Designing a minibinder for a filamentous hemagglutinin domain

A tryptophan, with its broad double ring, sits on one of the strands that make up this binding site. The target is a filamentous hemagglutinin N-terminal domain-containing protein from Pseudomonadota, possibly just one domain of it, and the binder is a 75-residue miniprotein. All structures here are models, and every verdict on binding is a prediction drawn from them, not a measurement.

Target: INQHTDKLITNWQDFSVAGGERVSFKQPDVKSVALNRVIGTNGSQIHGQIDANGKVFVVNPNGVVFGAGAQVNVGGLVASTKDISDKDFLAGTYRFSGTSGHSVENAGTITAAEGGSVALLG

Starting binder: DDDIEFDVDKKKGEVTFRAGSFEMILTFDKDDDFEVDVLYQRVDDDGDLEAEVLIKKRDKDGNEYEVSFTLRVKR

Computed backbone of the complex, before any changes:
């Protein structure tokens, strides 16, 4: 029910995770979503760990790369070079739009919890 | 209940941000040093918590990096 939908929006100048680093989210609910939008000019290079009990979005129009050592263990993942407005995200309307000359690439390990999904958009 | 809080554990190399019902934990390499600065935090006109954070990191080779971001928690 929408009155219990908790959402976190983080707007990063740069969002990259080096080998040996980790970003973890403890979310109030497995349906909760943490949005990580990059507003700077660099693509995201994920070589370390991302874990969460809920859903995680990584949005970077400059590209997203999960390197060979990357370990992503989340309740669900969207990694996108297409943007989503705060209004749509907060409303639960996950509409990604726009055009990017960059891509989402995965050479690492991405695992979604049972019932979750992985979407690479771009 | 309306504040962002953060905690730094230098032994673990962790910075924990507690914002509403969310917790975000950033773990750095054990050999890196880092500083955390919360530049502002506020409750906006809609009652949502917002904070801006700057983290400066220095690796063992002396290279310095900055990470900045804004957190917003919809209530």
């Amino acid at each position: 029910i929408n009155q219990h939908t908790d959402k976190l929006i983080t707007n990063w100048q740069d969002f990259s995770v080096a080998g040996g680093e980790r970003v973890s989210f403890k979310q109030p609910d497995v349906k909760s979503v943490a949005l990580n939008r990059v507003i700077g000019t660099n693509g995201s290079q994920i070589h370390g760990q991302i874990d969460a009990n809920g859903k995680v979005f990584v949005v970077n129009p400059n590209g997203v790369v999960f390197g060979a050592g990357a370990q992503v263990n989340v309740g669900g993942l969207v990694a996108s070079t297409k943007d989503i407005s705060d209004k749509d995200f907060l409303a639960g309307t996950y509409r990604f739009s726009g055009t990017s000359g960059h891509s989402v690439e995965n050479a690492g390990t991405i695992t979604a919890a049972e019932g979750g999904s992985v979407a690479l958009l771009g | 209940d309306d504040d962002i809080e953060f905690d730094v554990d230098k032994k673990k190399g962790e910075v924990t941000f507690r914002a509403g019902s969310f917790e975000m934990i950033l773990t750095f390499d054990k050999d890196d040093d880092f500083e955390v600065d919360v530049l502002y935090q506020r409750v906006d006109d809609d009652g949502d918590l917002e904070a801006e954070v700057l983290i400066k990191k220095r690796d063992k080779d002396g290279n310095e990096y900055e990470v900045s971001f804004t957190l917003r928690v919809k209530r």

Binder strands 3 and 6 pair with target strands through backbone hydrogen bonds. Each mutant is compared with the parent sequence, the best design so far.

1. Is the mutant with glycine in place of Ser21 and glutamate in place of Lys74 a stronger binder? Ser21 rests on target Pro28, while Lys74 touches target Leu90 and bonds backbone to backbone with Lys7. Result: yes, it is predicted to be stronger and becomes the parent sequence. Gly21 only grazes the target, and Glu74 keeps both contacts. Removing a positive charge near Lys7 may help, but neither mutation is tested alone.

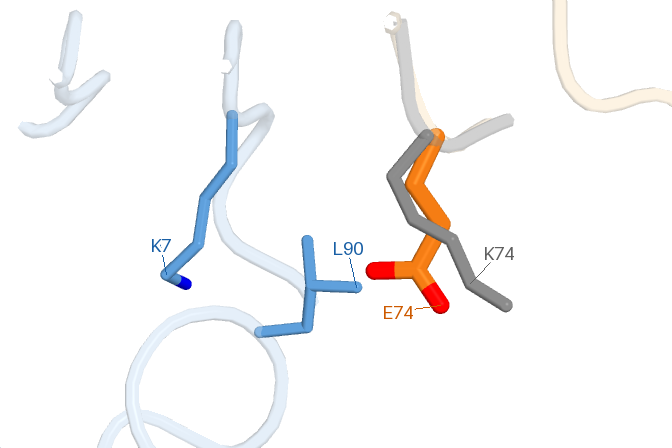
Glutamate (orange) in place of Lys74 (gray), with target Lys7 and Leu90 in blue. Throughout, dashed lines are the polar contacts of just the one model drawn; the text follows the consensus of the predictions, so the two can differ.

2. Are glutamate in place of Phe22 and asparagine in place of Arg75 likely to strengthen binding? Phe22 nestles among target Asp6, Lys7, Leu8, Gln27, Pro28 and Ser32; Arg75 has no steady partner. Result: no, they probably weaken it greatly. Glu22 reaches only Pro28 and Asn75 gains nothing, so suspicion falls on the lost ring.

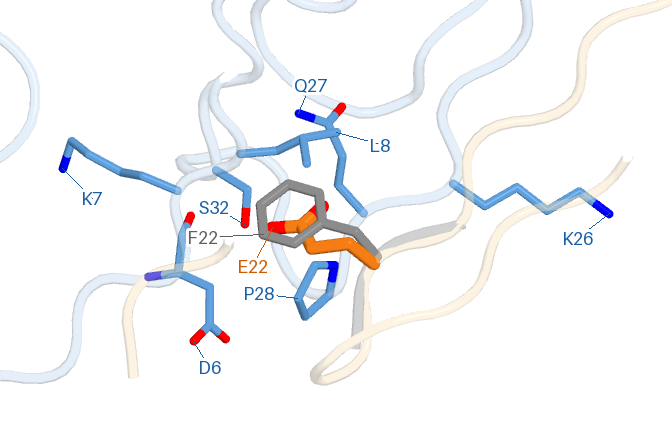
Glutamate in place of Phe22, among target residues including Asp6, Leu8 and Pro28.

3. Would aspartate in place of Phe22, alone, hurt the binder's grip? It replaces the same ring between target Leu8 and Pro28. Result: yes, predicted binding is far weaker. Asp22 keeps only Pro28 and brings its negative charge near target Asp6. Both acids apparently leave unfilled a pocket that suits a large nonpolar group.

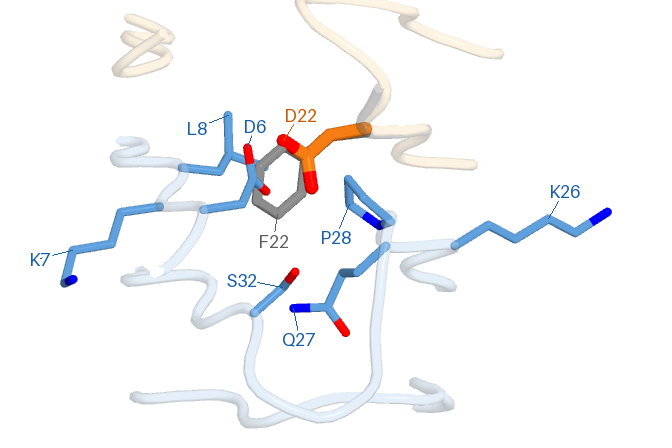
Aspartate in place of Phe22, near target Asp6, Leu8 and Pro28.

4. Is binding stronger with tyrosine in place of Phe28, lysine in place of Phe69, aspartate in place of Glu74 and lysine in place of Arg75? Phe69 lies on target Thr10 and Trp12, Phe28 skims Gly20 and Glu21, Glu74 meets Lys7 and Leu90, and Arg75 is free. Result: no, it is predicted to be weaker. Asp74 keeps its contacts and Lys75 gains a hydrogen bond with target His4, but Lys69 loses Thr10. Putting a charge against Trp12 is a plausible cost, though the four mutations cannot be separated.

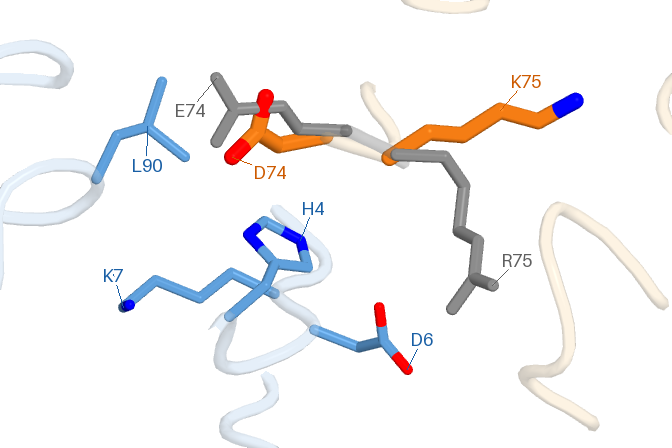
Aspartate in place of Glu74 and lysine in place of Arg75, near target His4, Lys7 and Leu90.

5. Is glutamate in place of Met24 likely to strengthen binding? The methionine lies against target Trp12 and Phe25. Result: no, it probably weakens it severely. The model finds no reliable bound position. Burying a charge against two aromatic rings would cost it its surrounding water with little in return.

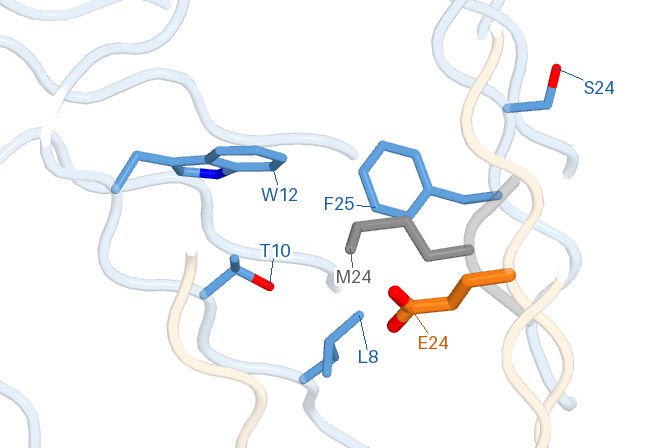
Glutamate in place of Met24, overlaid on the parent's pose near target Trp12 and Phe25.

6. Would histidine in place of both Phe28 and Val67 hurt the grip? Phe28 brushes target Gly20 and Glu21, and Val67 touches Trp12. Result: no, predicted binding holds about steady. His28 still brushes Glu21, while His67 and binder Leu26 both lose Trp12. These particular contacts with the tryptophan seem dispensable.

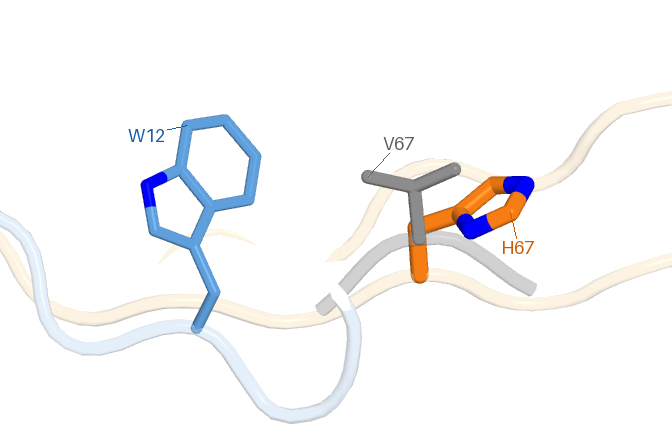
Histidine in place of Val67, beside target Trp12.

7. Is the mutant with histidine in place of Lys56 a stronger binder? This strand 5 lysine has no lasting target contact. Result: no, it is expected to bind about as well. The histidine has none either, which likely explains the indifference.

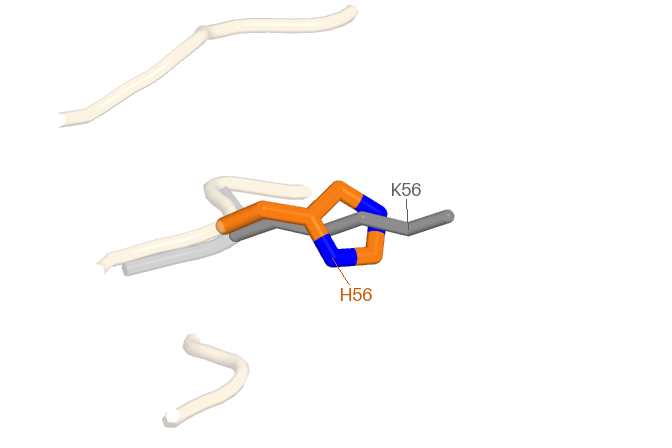
Histidine in place of Lys56, with no target residue close enough to draw.

8. Are alanine in place of Arg72 and leucine in place of Glu74 likely to strengthen binding? Arg72 pairs its backbone with target Ile9; Glu74 pairs with Lys7 and touches Leu90. Result: no, they probably weaken it greatly. No dependable complex emerges. Alanine is a poorer strand former than arginine and might loosen the pairing, but either mutation could be responsible.

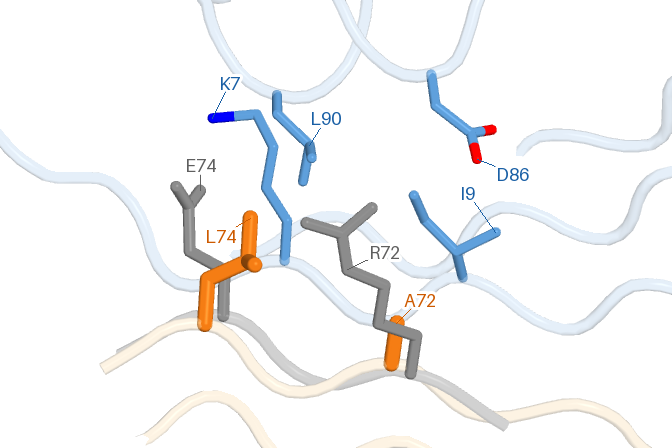
Alanine in place of Arg72 and leucine in place of Glu74, overlaid on the parent's pose near target Lys7, Ile9, Asp86 and Leu90.

9. Would arginine in place of Tyr65 hurt the grip? The tyrosine, on strand 6, makes no steady target contact. Result: no, it is predicted to improve it, and this becomes the parent sequence. Arg65 just reaches target Ser16; elsewhere, binder Phe22 gains Val33 and Glu74 loses its backbone bond with Lys7. These shifts explain little, though a positive charge may suit the nearby target acids Asp14 and Glu21.

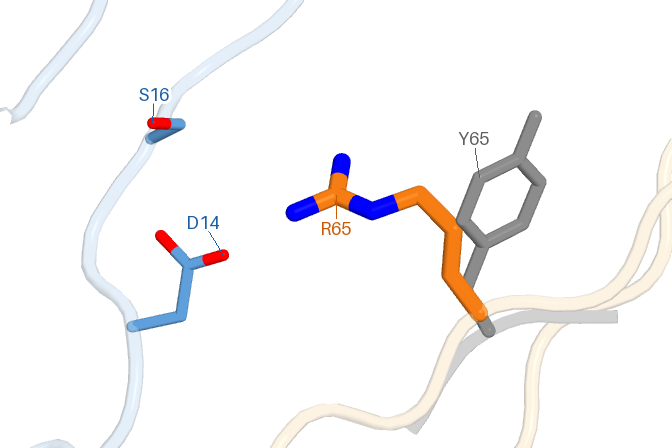
Arginine in place of Tyr65, near target Asp14 and Ser16.

10. Is binding stronger with serine in place of Arg75? This last residue now grazes target His4. Result: no, predicted binding is about the same. Ser75 finds no partner, and binder Phe22 loses Val33. The chain's tip seems to contribute little.

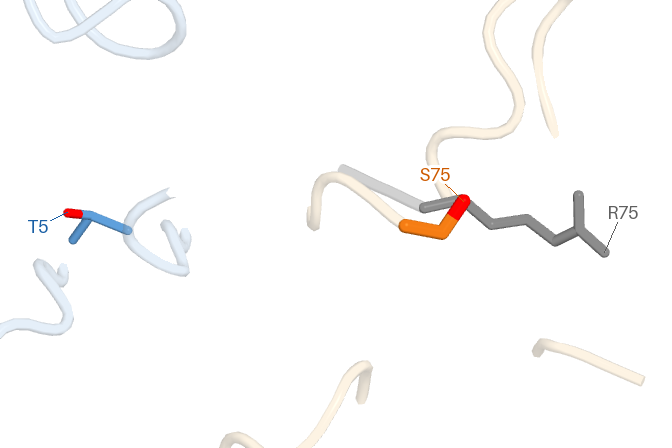
Serine in place of Arg75, near target Thr5.

11. Are asparagine in place of Glu23, methionine in place of both Leu26 and Val73, and phenylalanine in place of Lys57 likely to strengthen binding? On the target, Glu23 lies along Lys26, Leu26 touches Trp12 and Val23, Val73 skims Lys7 and Leu8, and Lys57 forms a salt bridge with Glu21. Result: no, they probably weaken it sharply. Both methionines make nonpolar contacts, but Asn23 keeps only its backbone bond and Phe57 has no partner. Losing charges that complement the target is a plausible, unisolated cause.

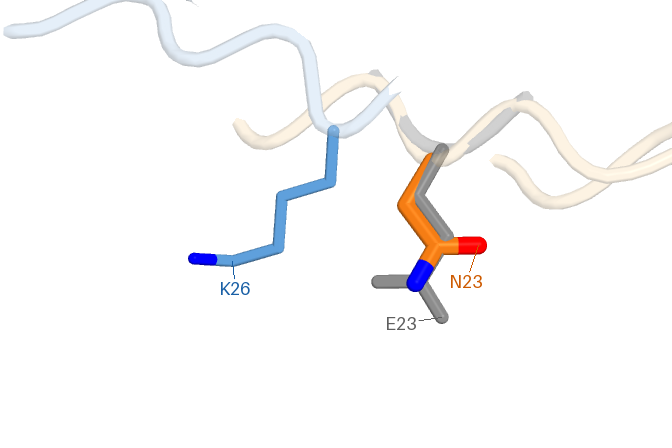
Asparagine in place of Glu23, beside target Lys26.

12. Would asparagine in place of both Phe28 and Arg65 hurt the grip? They lightly touch target Gly20 and Glu21, and Ser16, respectively. Result: yes, predicted binding is far weaker. Asn28 settles on Glu21 and binder Asp29 pairs with Gly20, but Asn65 touches nothing, Leu26 loses Trp12 and Thr27 stops leaning on Arg22. Losing the helpful arginine may be part of the cost.

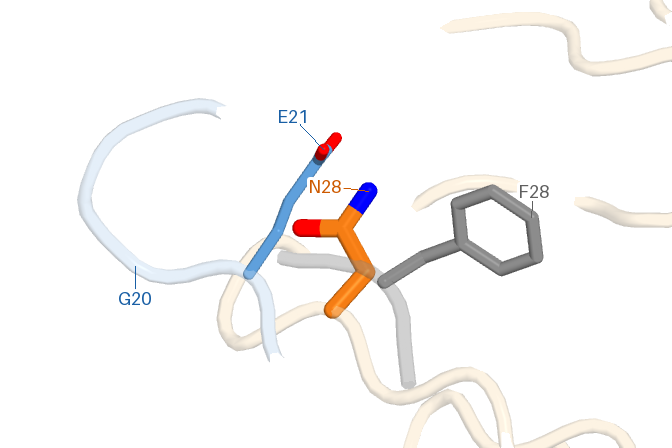
Asparagine in place of Phe28, by target Gly20 and Glu21.

13. Is the mutant with phenylalanine in place of Met24 a stronger binder? Met24 sits against target Trp12 and Phe25. Result: no, it is predicted to be weaker. Phe24 touches both rings, yet contacts with target Gln13, Lys26 and Val33 vanish elsewhere. A rigid ring probably fits this space less well than flexible methionine.

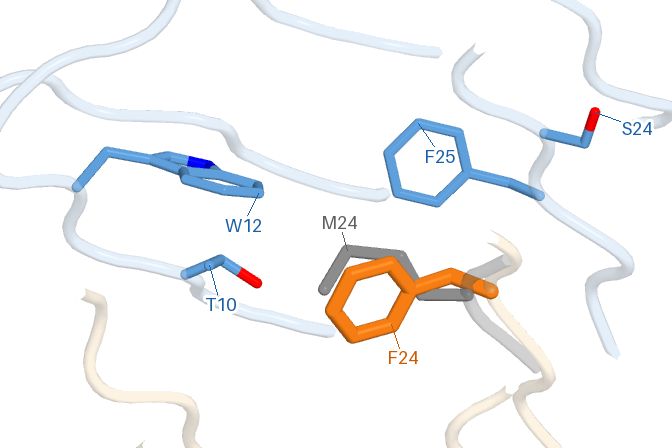
Phenylalanine in place of Met24, near target Trp12 and Phe25.

14. Are isoleucine in place of Leu26 and valine in place of Thr27 likely to strengthen binding? Leu26 touches target Trp12 and Val23; Thr27 rests on Arg22 and pairs with its backbone. Result: no, they are probably neutral. Ile26 keeps Trp12 but not Val23, and Val27 does what threonine did. Both branched side chains suit a strand, which may explain the tolerance.

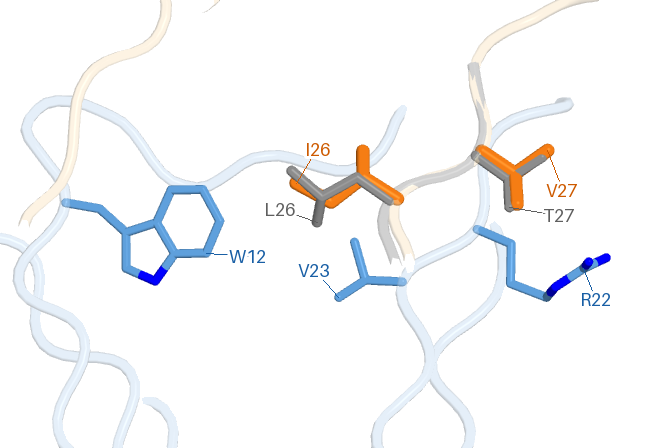
Isoleucine in place of Leu26 and valine in place of Thr27, near target Trp12, Arg22 and Val23.

15. Would isoleucine in place of both Val67 and Thr70, methionine in place of Leu71 and proline in place of Glu74 hurt the grip? In order, the old residues meet target Trp12, the Asn11 backbone, Thr10 and Leu90. Result: no, they are predicted to improve it, giving a new parent sequence. Met71 shifts to target Leu8, while the others keep their partners. Better nonpolar packing or a stiffer tail could contribute, but no single mutation can be credited.

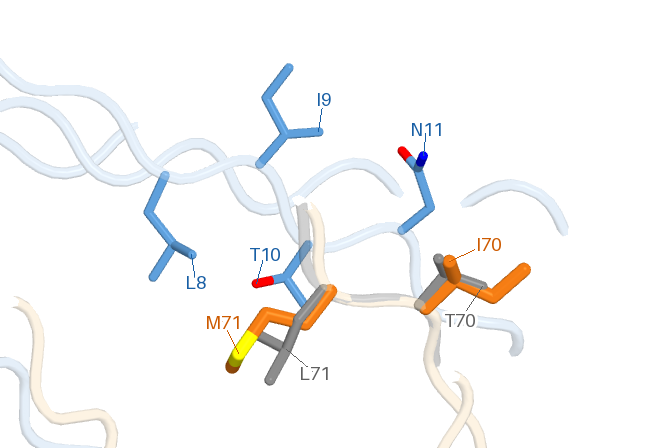
Isoleucine in place of Thr70 and methionine in place of Leu71, along target Leu8 to Asn11.

16. Is binding stronger with glutamate in place of Ile25? The isoleucine lies on target Ser24 and Lys26 and pairs with the Ser24 backbone. Result: no, it is expected to be about equal. Glu25 keeps the backbone bond and trades the packing for a salt bridge with target Arg22, apparently an even exchange.

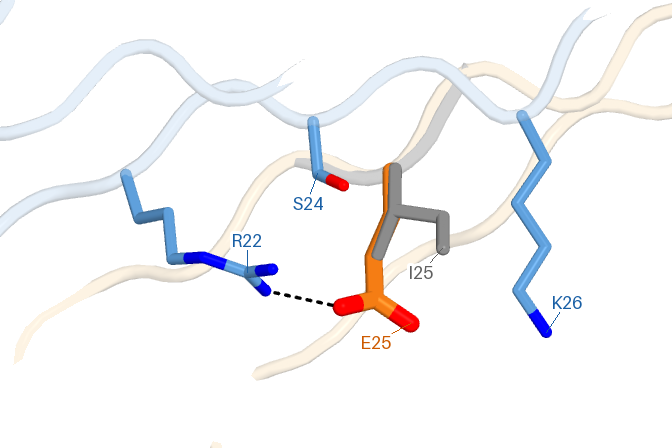
Glutamate in place of Ile25, near target Arg22, Ser24 and Lys26.

17. Are histidine in place of Met24 and asparagine in place of Arg72 likely to strengthen binding? Met24 contacts target Trp12 and Phe25; Arg72 pairs with Ile9 and now forms a salt bridge with Asp86. Result: no, they probably weaken it greatly. His24 keeps Phe25 but exchanges Trp12 for Leu8, and Asn72 loses the salt bridge. Either loss could matter.

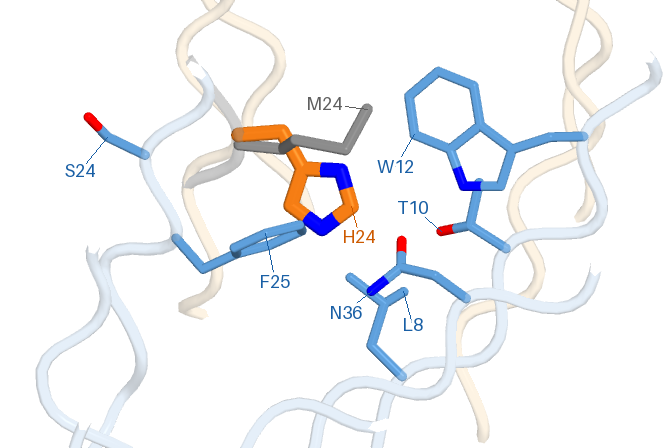
Histidine in place of Met24, among target residues including Leu8, Trp12 and Phe25.

The best design is mutant 15, predicted to bind far better than the start, with a confidently modelled interface. It carries Gly21, Arg65, Ile67, Ile70, Met71 and Pro74, and its Arg65 forms a salt bridge with target Glu21.

Final binder: DDDIEFDVDKKKGEVTFRAGGFEMILTFDKDDDFEVDVLYQRVDDDGDLEAEVLIKKRDKDGNEREISFIMRVPR

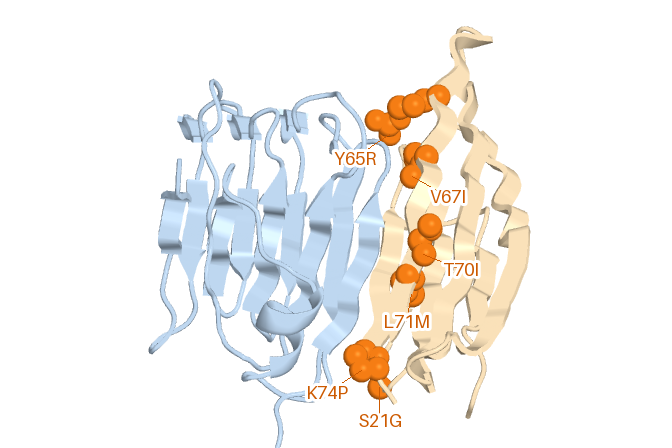
The final complex, with the target pale blue, the binder pale orange and side chains that differ from the start as orange spheres.

The predictions favor two binder strands paired with the target's backbone and anchored by nonpolar side chains. The clearest needs are a large ring like Phe22 between target Leu8 and Pro28, and flexible Met24 against Trp12 and Phe25. Arginine is favored over tyrosine at binder position 65. On evidence from combined mutations only, they also favor keeping Phe69 on Trp12 and retaining Glu23, Lys57 and Arg72 opposite target Lys26, Glu21 and Asp86.

Binder positions 25 to 27, 56, 67 and 75 appear to allow some variation. The changes to avoid are acids at 22 or 24, a rigid ring at 24 and, less certainly, a charge at 69 or a shorter, neutral side chain at 72.